# Side-chain changes in a minibinder against AmmeMemoRadiSam system protein A

The starting design was a 64-residue minibinder that laid its first strand and first helix against AmmeMemoRadiSam system protein A from Bacillota. All structures and shifts in binding described here were computed, not measured.

Target sequence, possibly one domain of the protein: MMSAEDCILDLAIATVELYTRERRVPVFLKDEDFEKYDIKREDYEELKKLKAGCFVTLHNPELRGCIGTIEPVQDNLAEEIIQNALSACSRDPRFPLVQEEELDTLDYSVDVLGEPERVESLLDLNVERYGIIVSKGTRRGLLLPDLEGVDTVEKQLSIALRKANISPSEIYEVERFEVVRYEEGI

Starting binder: MDLSLEEWKELIEQAFPDIIEELKQSPDDSPIQYFLFDDYGDALKVTFSNKNGEIKIELKLLEQ

Backbone model:
Amino acid sequence: MMSAEDCILDLAIATVELYTRERRVPVFLKDEDFEKYDIKREDYEELKKLKAGCFVTLHNPELRGCIGTIEPVQDNLAEEIIQNALSACSRDPRFPLVQEEELDTLDYSVDVLGEPERVESLLDLNVERYGIIVSKGTRRGLLLPDLEGVDTVEKQLSIALRKANISPSEIYEVERFEVVRYEEGI
Amino acid sequence: MDLSLEEWKELIEQAFPDIIEELKQSPDDSPIQYFLFDDYGDALKVTFSNKNGEIKIELKLLEQ
Repeated sequence: MMSAEDCILDLAIATVELYTRERRVPVFLKDEDFEKYDIKREDYEELKKLKAGCFVTLHNPELRGCIGTIEPVQDNLAEEIIQNALSACSRDPRFPLVQEEELDTLDYSVDVLGEPERVESLLDLNVERYGIIVSKGTRRGLLLPDLEGVDTVEKQLSIALRKANISPSEIYEVERFEVVRYEEGI
Repeated sequence: MDLSLEEWKELIEQAFPDIIEELKQSPDDSPIQYFLFDDYGDALKVTFSNKNGEIKIELKLLEQ
């Protein structure tokens, strides 16, 4: 049974279509929107209990827009998806505003960042599965998982530390997080 | 497309006026960060902040 995870992609689709067709910025979905876009209310309400960064990516068939957040800006994941979908279709300065005639050929994906968890051993890291956050005080560096050329935990750490201006000899904290992608067309 | 960092700042400022207005009302808040990705793994990190009443937009190209 598909769960709140199906709602993630459908919410992005609904946002782009509502804005593009009606110039309506969906602060809250209306009752008719839930039925039209096949979004279950219980799934939407579950997203409102979560807080995470996400990326909304549009292709047609080449990149058409991609805007996202690593640290969430909105109060919950449903609003984060809505705002990032709106931004991807209407605020990405690389591309013109998405037009109604494009909607039938857009491909959507949403990447949701998992909750960071503290790591006490480098054995709990995996460059393909986990991104990392290194921190000391207000200095902070982040690196996404599965990056080309980043094939060892040591390399992943060294890049994140450099971004944070943290020396490898300092005492710092390490967290890991997953990125889960939701997409059509597979 | 060879845009300078200054040209990128102008495009970003024009694209996110609601974020800028929100930040004016909440000085010294945590910065707000957005990312523009491409298919080749590069990202442009955009940081909006209000420091002592001054709105700042910082851009950093991230190669991954």

Binder strand 1 paired with a target strand, F35 and F37 making backbone hydrogen bonds to target G68 and C66. Its side chains I32, Y34, F35, L36 and F37 covered a largely nonpolar target surface that included F55, I67, V73, P93 and L144. From helix 1, W8, L11 and I12 gathered around target P93, while A15, F16 and D18 met target R91. In the loop after the strand, binder D39 hydrogen-bonded to target H59.

## I32→T and D39→N

This pair was predicted to impair binding. Binder I32 had rested on target V73, and D39 had held target H59 despite the nearby negative charge of target E62. The variant could not be placed reliably, but any relief of that repulsion apparently failed to offset the cost of the pair.

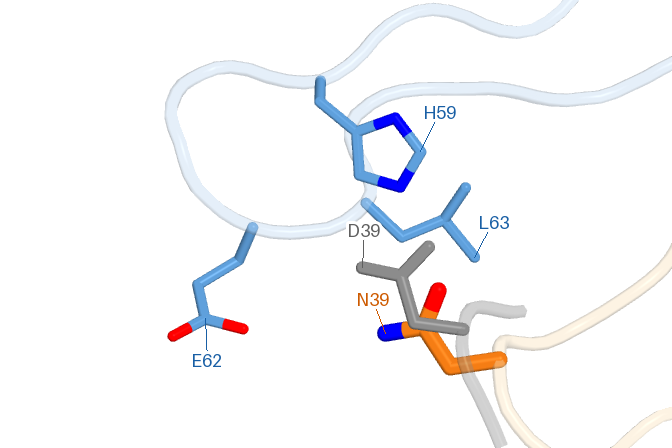
Binder D39→N beside target H59, E62 and L63, with the old side chain gray, the new one orange and target residues blue. Dashes in these pictures mark polar contacts in a single prediction; only those that persist from model to model count as bonds in the text.

## A15→Q, F16→V, F37→L and D38→E

The variant was predicted to bind worse than the starting design. Binder A15 and F16 had leaned on target R91, F37 had lain against target F55, C66 and L144, and D38 had been peripheral. No dependable pose emerged. Losing two aromatic rings may have cost packing, though no change was isolated.

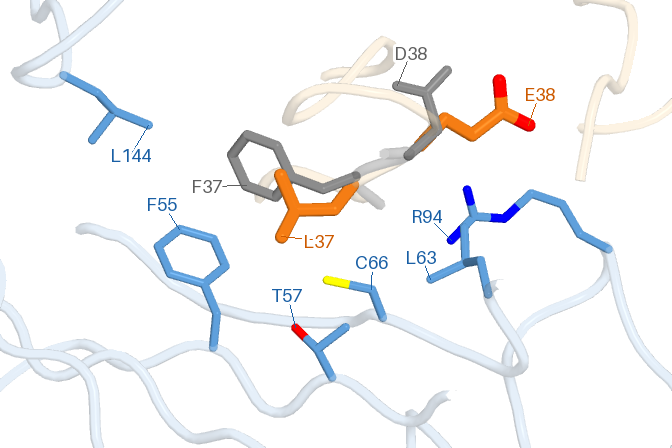
Binder F37→L and D38→E, overlaid on the earlier pose, near target F55, L63, R94 and L144.

## L11→F, F16→L, Y34→F and F37→L

Predicted binding was reduced, and the starting sequence remained the working design. All four original side chains had touched the target, at sites including P93, R91, T69 and F55, respectively. The new contacts were uncertain, but the result suggested that simply keeping these positions hydrophobic was not enough.

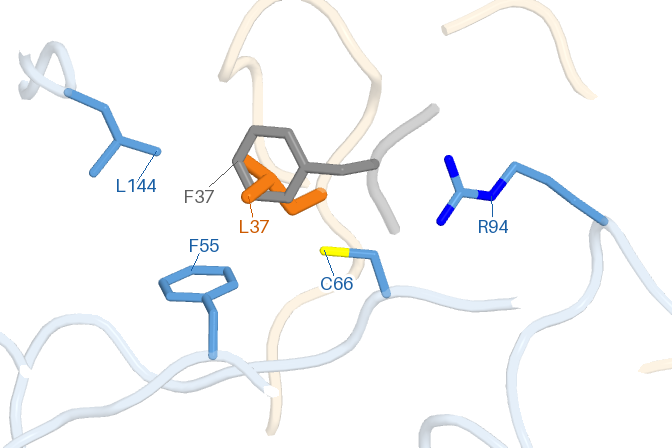
Binder F37→L among target F55, C66, R94 and L144.

## F16→W and K45→Q

These changes were predicted to improve binding, and the variant became the working design. Where binder F16 had only contacted target R91, W16 also reached target I67 and hydrogen-bonded to the R91 backbone. An indole offers a broader face and an NH donor, which probably explained the gain, since binder position 45 on strand 2 had no lasting contact before or after. Meanwhile, binder F37 lost its backbone bond to target C66.

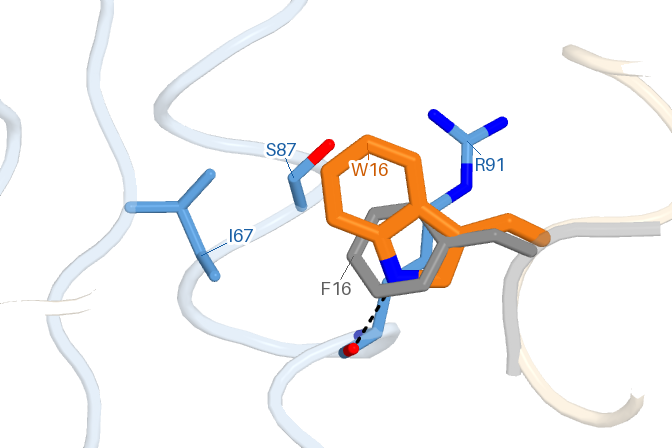
Binder F16→W with target I67, S87 and R91.

## L36→D and D39→K

This variant was expected to be a far weaker binder. Binder L36 had sat against target I67 and P93, a nonpolar site where a carboxylate would be costly to bury. The lysine also reversed the charge facing target H59. Either could have contributed, and the model found no convincing arrangement.

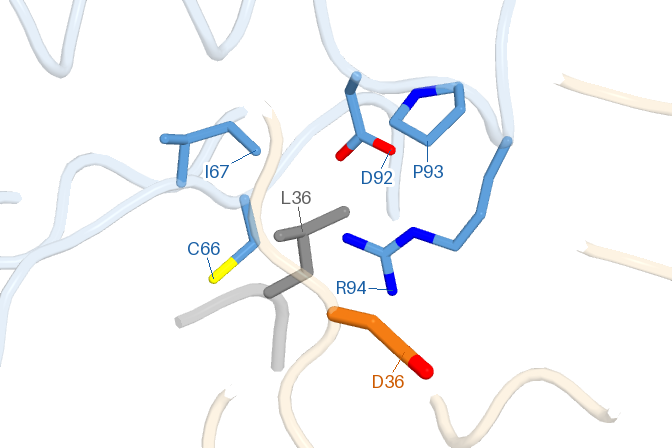
Binder L36→D near target I67, D92 and P93.

## D18→G, L36→A, K60→M and Q64→N

Predicted binding was greatly reduced. The changes removed the binder's D18 salt bridge to target R91, shortened L36, and replaced K60 on strand 3, which had hydrogen-bonded to the backbone of target K163. The binder's terminal Q64 had only grazed the surface. With no trustworthy pose, the loss of several supports at once was only a plausible reading.

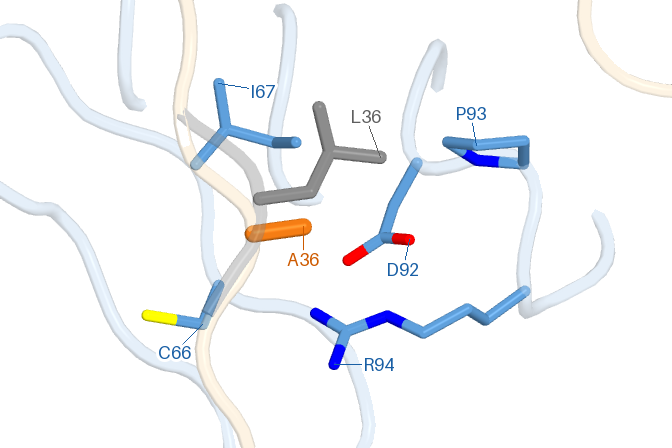
Binder L36→A near target I67, P93 and R94.

## I32→W and D39→T

By the model, this variant was less likely to bind. Tryptophan may have been too bulky where binder I32 had met target V73, or threonine may have been a poor substitute for D39 at target H59. The placement was too uncertain to distinguish these explanations.

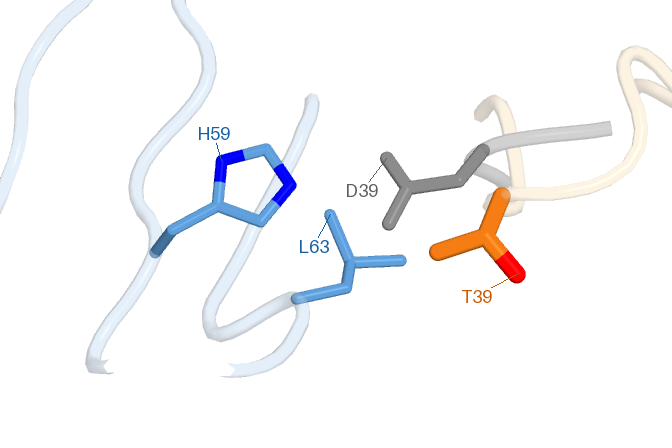
Binder D39→T, superimposed on the earlier pose, beside target H59 and L63.

## L36→I

Predicted binding was essentially unchanged, and the working design kept its leucine. Isoleucine covered the same target residues, I67 and P93, as suited a nonpolar side chain of equal size. Elsewhere, binder F37 regained its backbone bond to target C66 and D39 picked up target L63, while binder I12 lost target P93.

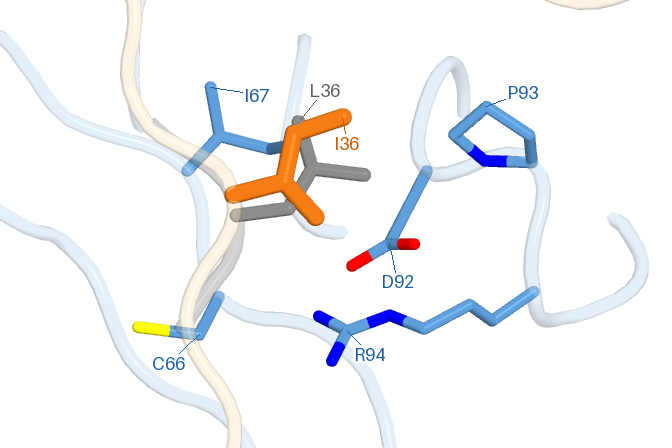
Binder L36→I with target C66, I67 and P93.

## L36→Q and K60→D

The pair was predicted to impair binding severely. Glutamine brought a polar amide to the site between target I67 and P93, and aspartate could not donate the hydrogen bond that binder K60 had made to the target K163 backbone. Both were plausible costs, though no reliable structure was available to check them.

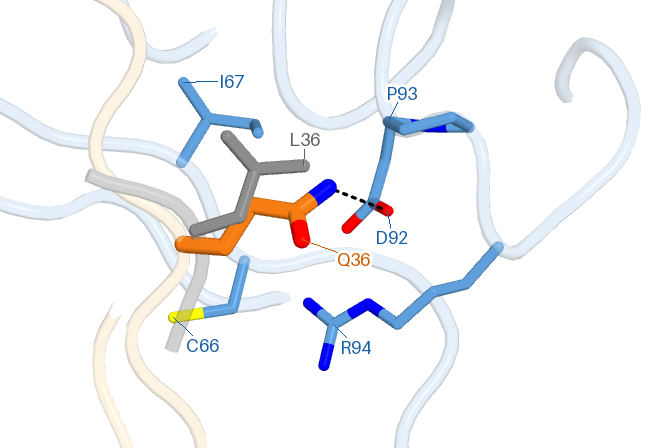
Binder L36→Q beside target I67, D92 and P93.

## F37→M

This single change was predicted to improve binding and was carried forward. Binder M37 kept the ring's contacts with target F55 and L144 and the backbone hydrogen bond to target R94, and it recovered the backbone pairing with target C66. The flexible side chain may have filled the site while letting the strand settle. The recovered bond was probably not the whole reason, since L36→I had restored it without a gain.

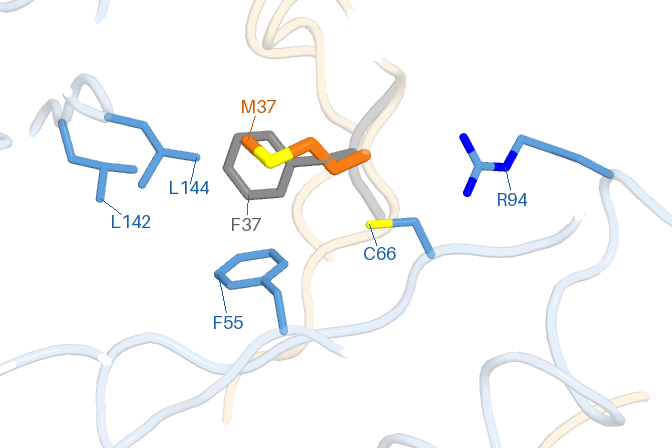
Binder F37→M among target F55, C66, R94, L142 and L144.

## Y34→R and D39→E

The variant was predicted to bind far worse. Binder Y34 had lain across target T69 and V73, a patch that presumably suited a ring better than a charge. Glutamate kept the charge of binder D39, but its extra length may have spoiled the bond to target H59. Neither new side chain could be located with confidence.

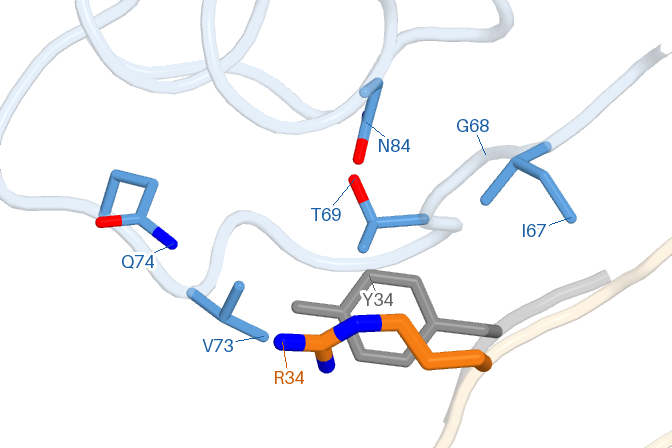
Binder Y34→R near target I67, T69, V73 and N84.

## A15→W and L62→Q

Predicted binding was improved, and both changes entered the working design. Binder A15 had touched only target R91, whereas W15 spread along target S90, R91, D92 and P93. On binder strand 3, Q62 settled against target K163, which L62 had merely brushed. Binder I19 also gained contact with target R91, while K60 lost its bond to target K163. The added packing at either changed position could have been responsible.

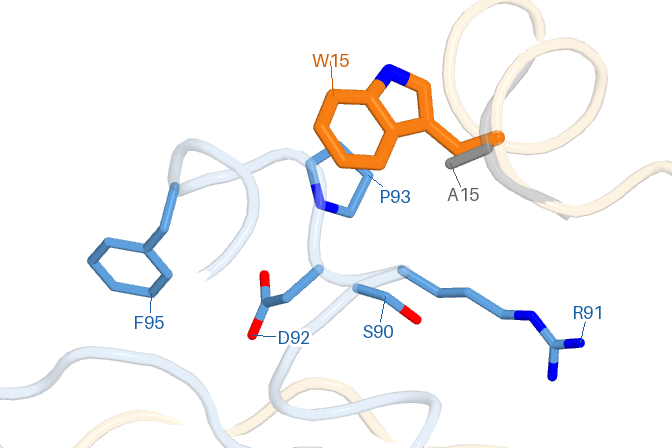
Binder A15→W alongside target S90, R91, D92 and P93.

## I19→F and P31→V

This variant was expected to be a stronger binder and became the working design. The contacts did little to explain why: binder F19 touched target R91 less than I19 had, and binder position 31 made no steady contact in either form. Binder W16 did gain target S87. An indirect effect was possible, since valine generally suits a strand better than proline does.

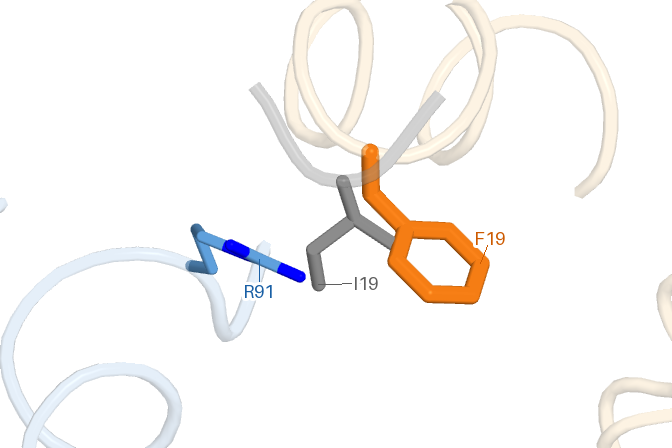
Binder I19→F next to target R91.

## W15→S, I32→A, L36→I and Q64→N

By the model, this variant was more likely to bind, and all four changes were kept. Binder S15 retained only target R91, A32 still reached target V73, and I36 added target R94 to its contacts. Binder N64 kept a backbone hydrogen bond to target R162 and added a bond to target K163, although binder G41 lost its own bond to that lysine. No single change could take the credit, but the large ring at position 15 was evidently dispensable in this combination.

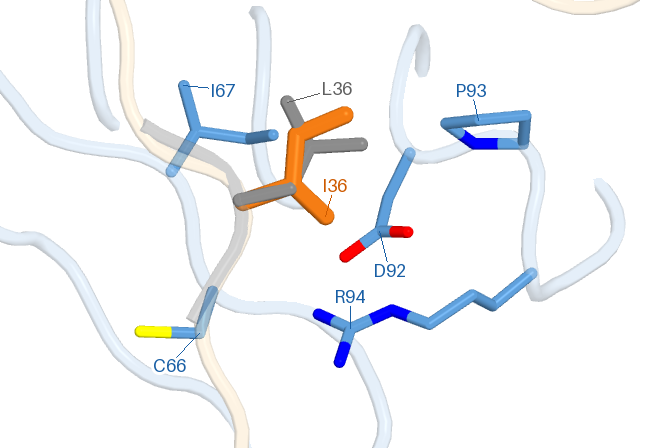
Binder L36→I with target I67, P93 and R94.

## W16→F and F35→N

Predicted binding was sharply reduced, so the working design stood. Phenylalanine lacked the donor with which binder W16 had engaged the target R91 backbone, and asparagine removed the ring that binder F35 had set against target F55 and I70. No credible pose resulted. The starting design had docked with F16, which hinted that F35→N contributed, but it was never tried alone.

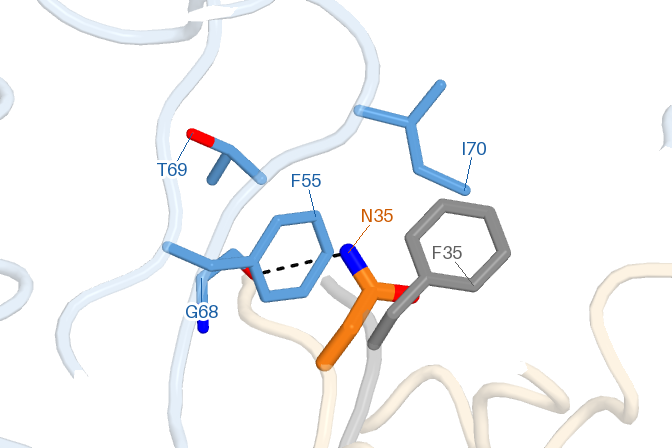
Binder F35→N beside target F55, G68, T69 and I70.

## The final design and what the target wanted

The best design came from the variant with W15→S, I32→A, L36→I and Q64→N. It also carried F16→W, I19→F, P31→V, F37→M, K45→Q and L62→Q. Its interface was modelled with confidence, and it was predicted to bind far better than the start.

Final binder: MDLSLEEWKELIEQSWPDFIEELKQSPDDSVAQYFIMDDYGDALQVTFSNKNGEIKIELKLQEN

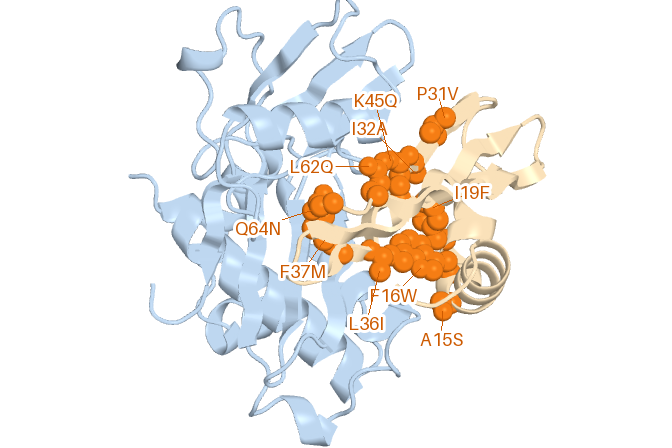
The final complex, with the target pale blue, the binder pale orange and side chains that differ from the start as orange spheres.

The predictions favored a binder strand paired with target C66 and G68 and lined with largely nonpolar side chains: rings at 34 and 35, leucine or isoleucine at 36, and methionine over phenylalanine at 37. On the helix, they favored tryptophan at 16 against target I67, S87 and R91, with binder W8, L11 and I12 around target P93. Small residues sufficed at binder positions 15 and 32. The polar anchors were binder D39 at target H59, and binder K60 and N64 around target R162 and K163.

The clearest thing to avoid was a charged, polar or very small residue at binder position 36, as every such variant was predicted to bind far worse. The predictions also disfavored variants with arginine at 34, asparagine at 35, leucine at 37 or any tested replacement for D39. Each of these changes came with others, so their individual costs remained inferences.